The binder covers a patch of Ribonuclease M5 where an exposed loop and a cluster of mostly hydrophobic side chains lie beside a helix rich in arginine and lysine. All structures described here were computed, not measured, and every effect on binding is a prediction drawn from them.

Target sequence: MIKEVIVVEGKNDIAAVRRAVDAECLATGGFGLSPYTLEQIKHAYEKRGIIILTDPDSAGERIRRYLSKRFPDAKHAFIPKEDASDEREVGIEVASAPVIRSALETLRSEELQIEPRFIWADMTRAGLHGGADSAARRAKLGRILGVGYANAKTFFRRLNTYGVTREEFNAAQEKL

Starting minibinder, 64 residues: MKVTKEMIEDYLKTFGFTEEQKEQYFKMFDEYEKKNGLPDMTEEEILDFLDDFTIVFLDIFMAQ

The binder's first helix and the loop after it met target Phe31, Leu33, Pro35, Arg62, Ile63 and Tyr66. Its third helix ran along target Arg65, Tyr66, Lys69 and Arg70. Each variant was built on and compared with the template, the best design up to that point.

## T14G

Binder Thr14, in the first helix, rested against target Ile63 and shared a backbone hydrogen bond with target Leu33. Once T14G was introduced, the predicted interaction weakened sharply. The variant could not be placed reliably on the target. Glycine offers no side chain to Ile63 and tends to loosen helices, and either effect may have contributed.

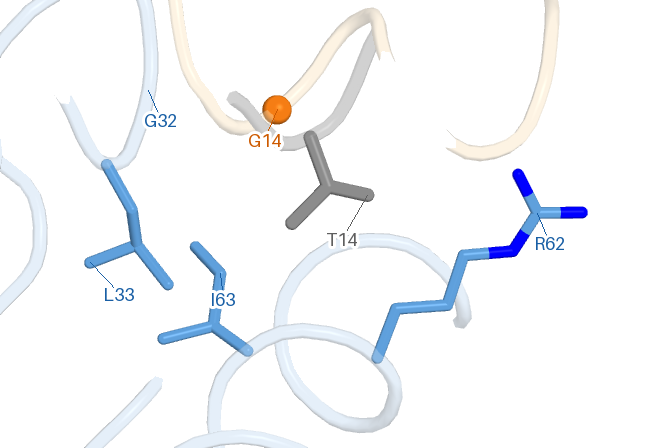
T14G laid onto the earlier design's pose near target Leu33, Arg62 and Ile63, with the old side chain gray, the new residue orange and the target's residues blue. These views use one predicted model apiece and draw its polar contacts as dashes; the text counts only contacts that most of the models share.

## D51A

In the third helix, binder Asp51 formed a salt bridge with target Arg65 and lay against Tyr66 and Lys69. The D51A variant was predicted to be a far worse binder than the template. No dependable bound structure emerged. Alanine has neither the charge nor the reach of aspartate, so it probably served this basic surface poorly.

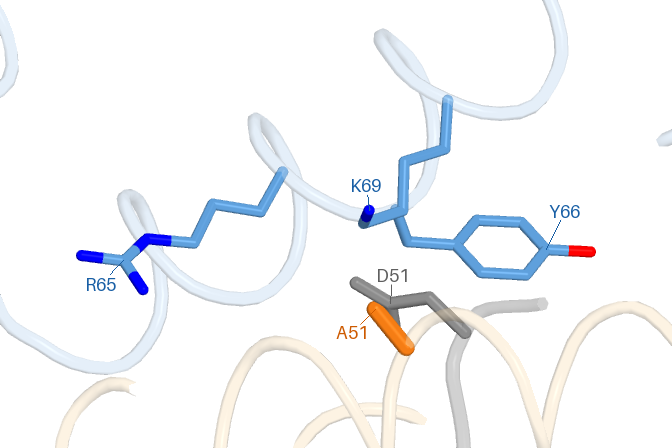
D51A beside target Arg65, Tyr66 and Lys69.

## D48E

A turn earlier, binder Asp48 made salt bridges with target Arg65 and Lys69, plus a backbone hydrogen bond to the latter. The computed effect of D48E on binding was strongly unfavorable, and the binding position became uncertain. Glutamate keeps the charge and adds only a methylene group, so the contacts do not explain so large a loss.

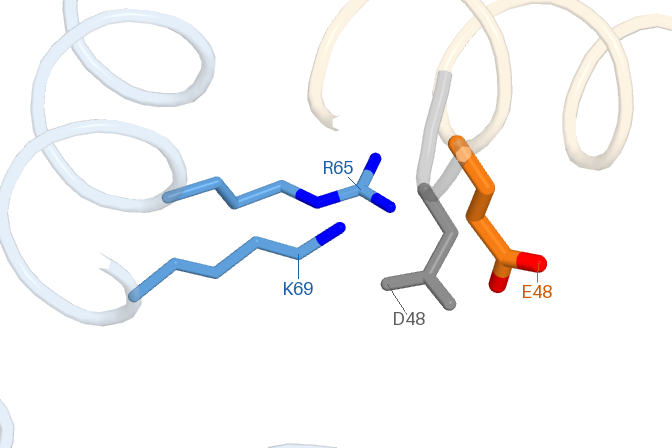
D48E beside target Arg65 and Lys69.

## T14L+E44F

This variant replaced binder Thr14, which touched target Leu33 and Ile63, and Glu44, which paired with target Arg65 from the third helix. The predicted affinity conferred by T14L+E44F trailed that of the template. The complex was too uncertain to read contacts from. Phenylalanine cannot form a salt bridge, which may account for the loss, but the changes were not separated here.

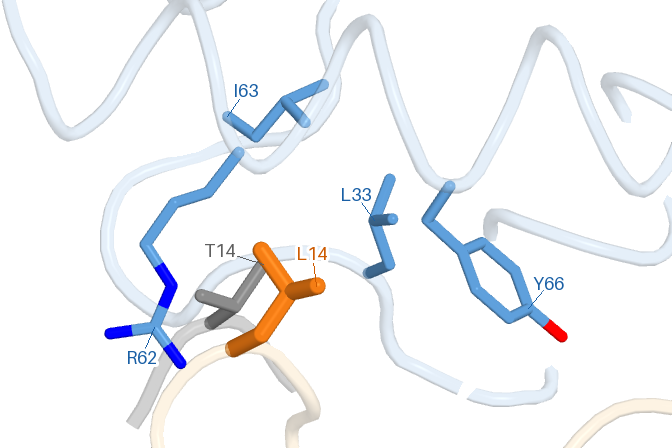
T14L among target Leu33, Arg62, Ile63 and Tyr66.

## T14I

T14I put a larger, nonpolar side chain in place of binder Thr14, against target Ile63. With this change the modelled interaction strengthened, and the variant became the template. Ile14 kept the backbone bond to target Leu33 and touched Arg62 as well as Ile63, suggesting that the extra hydrocarbon suited Ile63 and the aliphatic stem of the arginine. Elsewhere, binder Phe61 replaced Met62 against target Pro35.

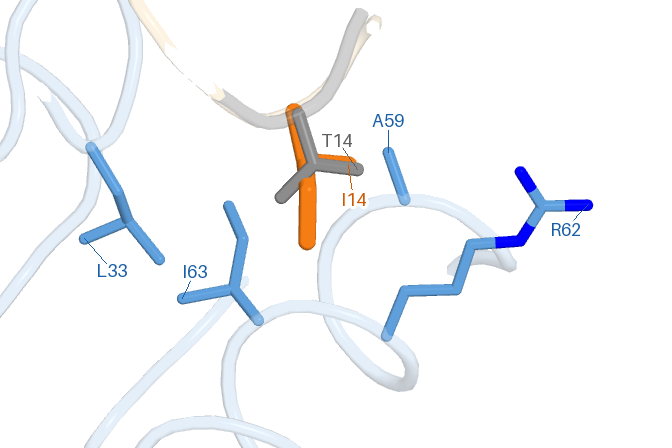
T14I among target Leu33, Ala59, Arg62 and Ile63.

## L58F

Binder Leu58, in the third helix, sat against target Pro35 and Leu38. The L58F variant was computed to be a worse binder than the template. Phe58 kept both contacts and also reached target Tyr66, so added contact did not mean a better fit. A rigid ring may be harder to accommodate here than an aliphatic chain.

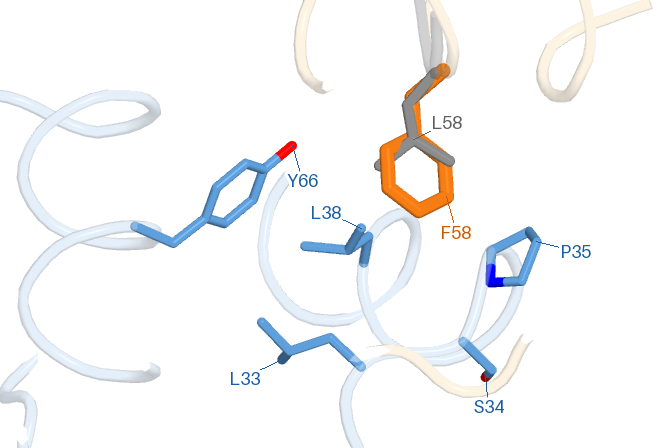
L58F near target Pro35, Leu38 and Tyr66.

## F15W

From the binder's loop, Phe15 contacted target Leu33 and Tyr66. The predicted effect of F15W on binding was very unfavorable. No well-defined complex was obtained. The larger indole ring may not fit the space that a phenyl ring occupied between these residues.

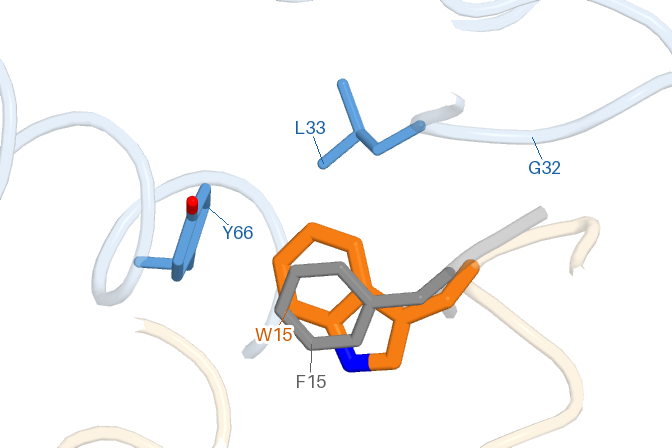
F15W beside target Gly32, Leu33 and Tyr66.

## F61L

Near the end of the third helix, binder Phe61 lay on target Pro35. The expected affinity with F61L exceeded that of the template, and the change was carried forward. Leu61 only grazed Pro35, while binder Met62 regained its contact there. The smaller side chain may have let its neighbor settle against the proline.

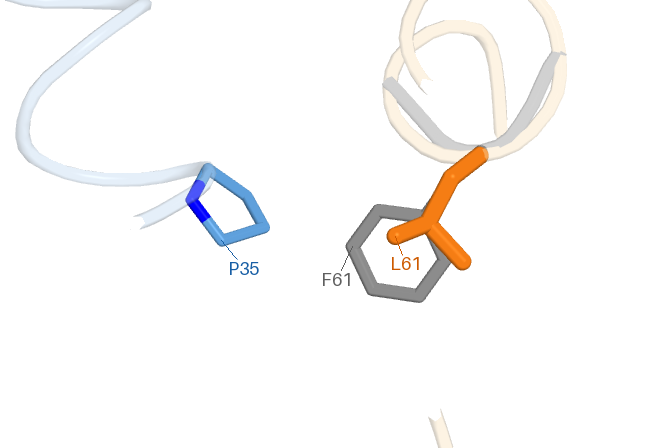
F61L beside target Pro35.

## L12A

Binder Leu12, in the first helix, had only marginal contact with target Arg62. Once L12A was introduced, the computed interaction weakened greatly, and no reliable binding position remained. Target contacts do not account for this. The leucine may instead support the binder's own fold.

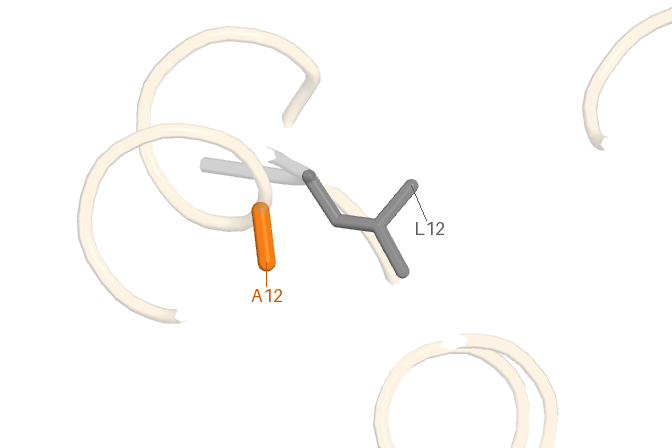
L12A, with no target residue close enough to be drawn.

## Y11Q

The adjacent binder residue, Tyr11, was linked to target Arg62 by a backbone hydrogen bond. The Y11Q variant was predicted to bind far less well than the template. Its placement on the target was unresolved. Glutamine can also form hydrogen bonds, so the aromatic ring may be what mattered, whether against the arginine or within the binder.

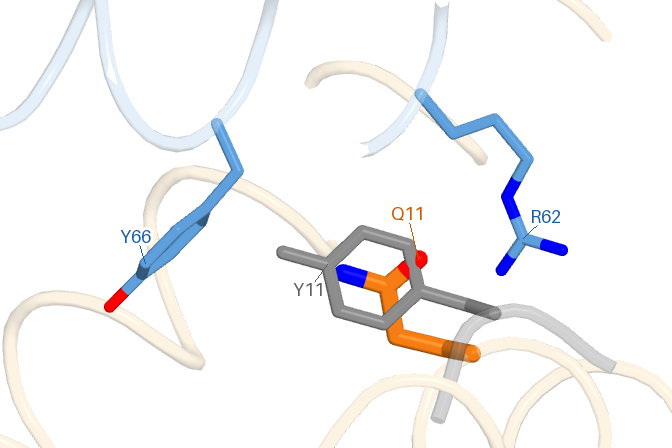
Y11Q near target Arg62 and Tyr66.

## F17L

Phe17, in the binder's loop, rested on target Pro35. The modelled effect of F17L on binding was favorable, and the change joined the template. Leu17 made little contact with Pro35, and binder Asp51 lost its packing against target Tyr66. These reduced contacts offer no clear reason for the gain.

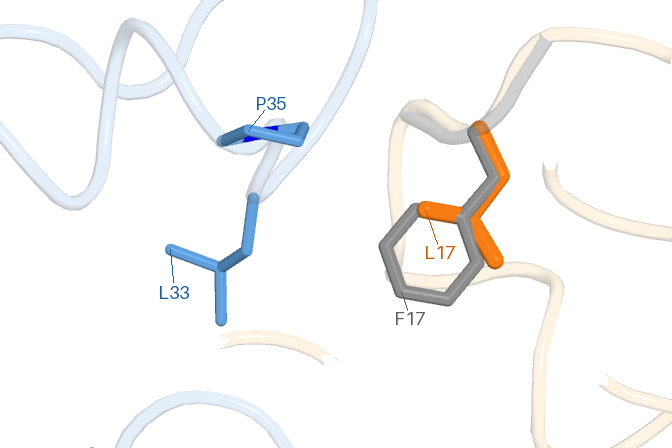
F17L near target Leu33 and Pro35.

## G16W+L58M

In the binder's loop, Gly16 formed backbone hydrogen bonds with target Phe31 and Leu33, while Leu58 in the third helix touched target Pro35 and Leu38. The predicted affinity conferred by G16W+L58M exceeded that of the template, and both changes were kept.

Trp16 retained the bond to Leu33 but not the one to Phe31, instead laying its side chain against target Phe31 and Ser34. Met58 added Ser34 to the contacts leucine had made. Fuller coverage of the target's loop probably helped, although neither change can be credited alone.

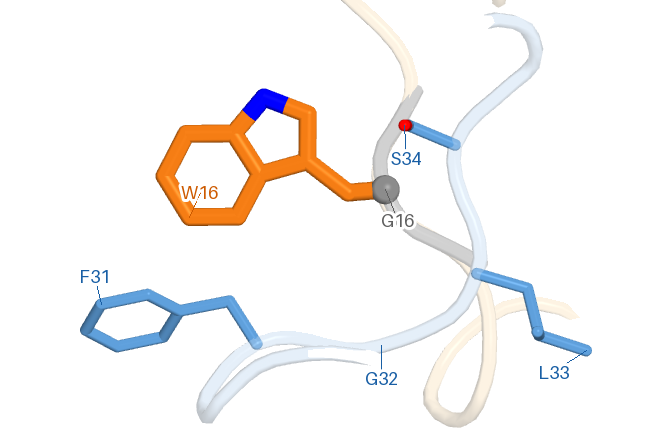
G16W along target Phe31, Gly32, Leu33 and Ser34.

## L17F

L17F restored the original residue where binder Leu17 just brushed target Pro35. With it, the predicted interaction persisted essentially unaltered, and the template kept leucine. Phe17 again lay against the proline. The earlier advantage of leucine may therefore have depended on the surrounding residues, which now included Trp16 and Met58.

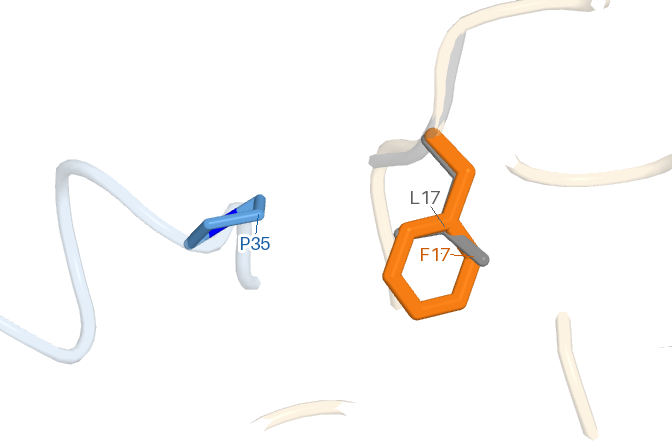
L17F beside target Pro35.

## D48Q

D48Q removed the charge with which binder Asp48 engaged target Arg65 and Lys69. The variant was computed to be about as good a binder as the template and was not adopted. Gln48 lost both salt bridges but kept the backbone hydrogen bond to Lys69, so the bridges appeared dispensable in this template. Since glutamine is about as long as glutamate, length alone is unlikely to explain the D48E result, though that came from an earlier template.

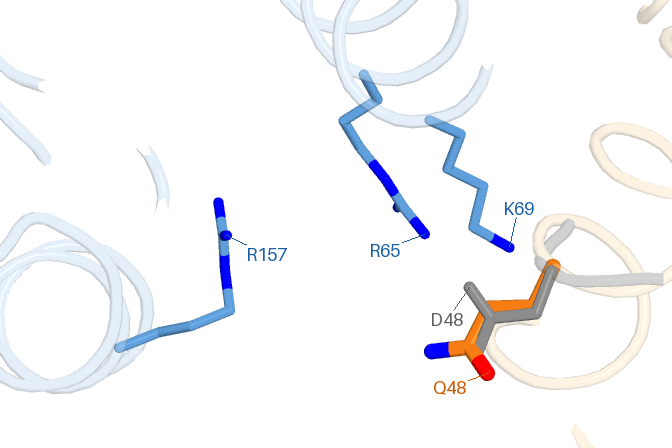
D48Q near target Arg65, Lys69 and Arg157.

## W16H

Binder Trp16 covered target Phe31 and Ser34 and bonded through its backbone to Leu33. The predicted effect of W16H on binding was roughly null, and tryptophan stayed. His16 preserved these contacts and also touched target Gly32. A smaller ring apparently covered this stretch of loop adequately.

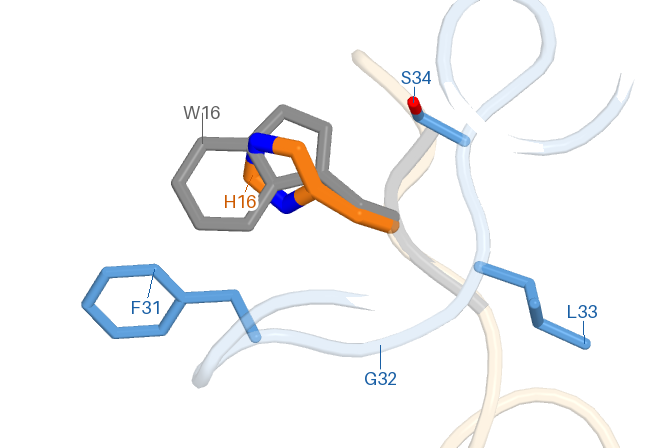
W16H along target Phe31, Gly32, Leu33 and Ser34.

## L17A+D52P

Binder Leu17 lightly touched target Pro35, and Asp52, in the middle of the third helix, formed a salt bridge with target Lys69. The modelled affinity of L17A+D52P fell far behind that of the template. No trustworthy bound arrangement was found. Proline removes the charge and tends to break helices, making it the likelier cause, but a cost from Ala17 cannot be excluded.

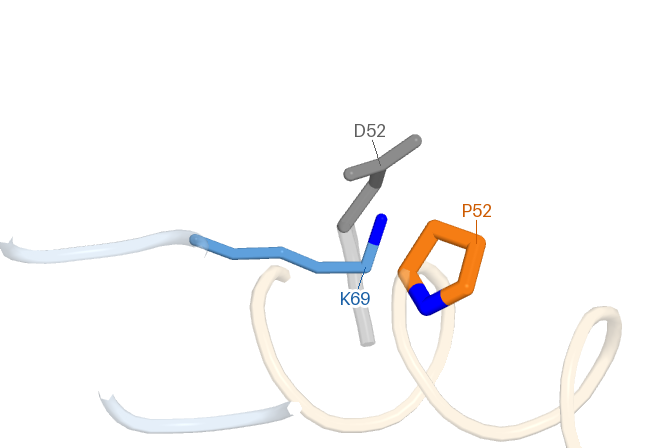
D52P beside target Lys69.

## L47F

Binder Leu47, in the third helix, scarcely reached target Arg65. Once L47F was introduced, the computed interaction remained much the same, and the template was retained. Phe47 had no consistent contact with the target, and binder Glu44 lost its salt bridge to Arg65. That bridge may contribute little, which makes it a less convincing explanation for the T14L+E44F result.

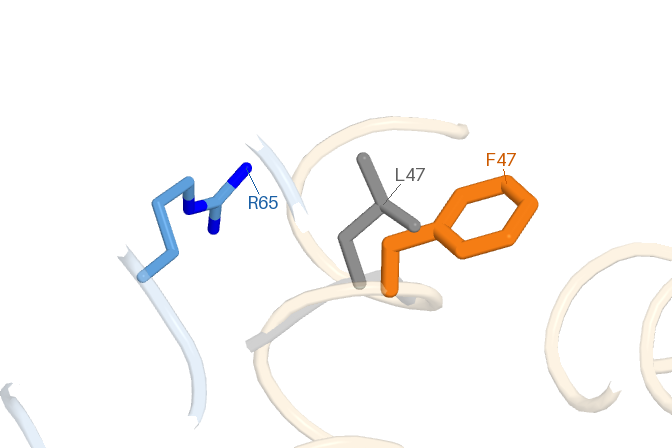
L47F near target Arg65.

## I14L

Binder Ile14 lay against target Arg62 and Ile63, with its backbone bonded to Leu33. The I14L variant was predicted to bind about as well as the template, which kept isoleucine. Leu14 made the same contacts, suggesting that nonpolar bulk mattered more than branching. This points toward Phe44 as the liability in T14L+E44F, although the templates differed.

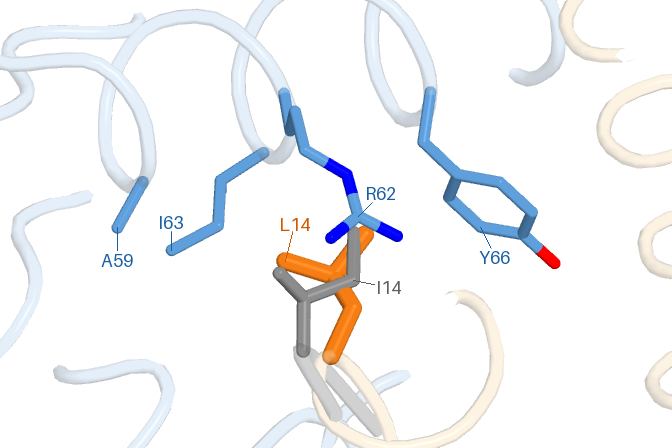
I14L among target Ala59, Arg62, Ile63 and Tyr66.

## K13D

Binder Lys13, in the first helix, made only glancing contact with target Phe31. The expected affinity conferred by K13D roughly equaled that of the template, and the change was not kept. Asp13 formed a new salt bridge with target Arg62. Exposed ion pairs compete with water, which may be why this one brought no clear gain.

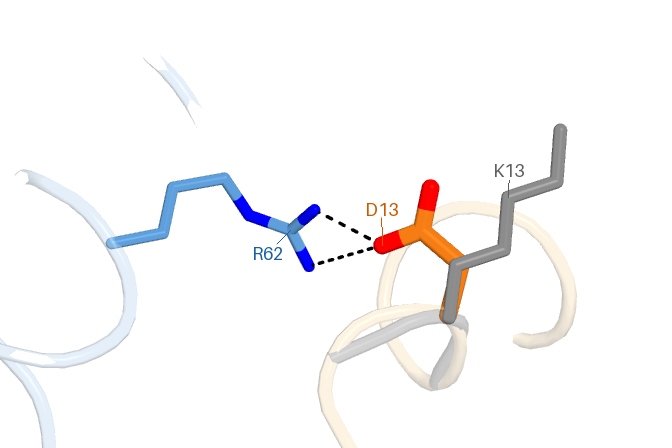
K13D beside target Arg62.

## The final design and its interface

The best design carried T14I+G16W+F17L+L58M+F61L. It was predicted to bind far better than the starting design, and its interface was modelled with confidence.

Final sequence: MKVTKEMIEDYLKIFWLTEEQKEQYFKMFDEYEKKNGLPDMTEEEILDFLDDFTIVFMDILMAQ

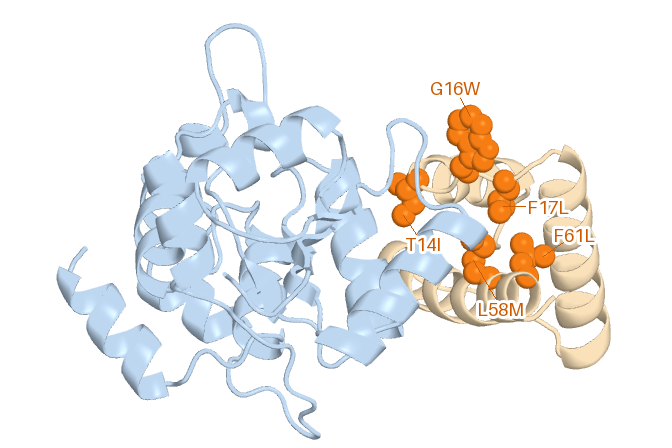
The whole final complex, with the target pale blue, the binder pale orange and the side chains that differ from the start as orange spheres.

Against the target's loop and nearby hydrophobic residues, the predictions favor nonpolar side chains of suitable size. Binder position 14 suits isoleucine or leucine against target Arg62 and Ile63, and position 15 suits phenylalanine against Leu33 and Tyr66. Binder positions 14 and 16 also hold target Leu33 through backbone hydrogen bonds. Tryptophan or histidine at 16 is favored in combination with methionine at 58, the pair covering target Phe31, Ser34, Pro35 and Leu38. Beside Pro35, leucine is preferred to phenylalanine at binder position 61, while either serves at 17 in the final design.

Along the target's basic helix, the predictions favor an intact binder helix with an acidic face. Binder Asp51, paired with target Arg65, has the clearest support, whereas position 48 tolerates glutamine and an added salt bridge from position 13 offers no evident benefit. Binder Thr54 and Ile55 on target Tyr66, and Asp59 on target Arg70, complete this face but were not varied. Binder Tyr11 and Leu12 are best retained, possibly for the sake of the fold. The predictions argue against glycine at 14, tryptophan at 15, glutamate at 48, alanine at 51 and phenylalanine at 58, and less certainly against phenylalanine at 44 and proline within the third helix.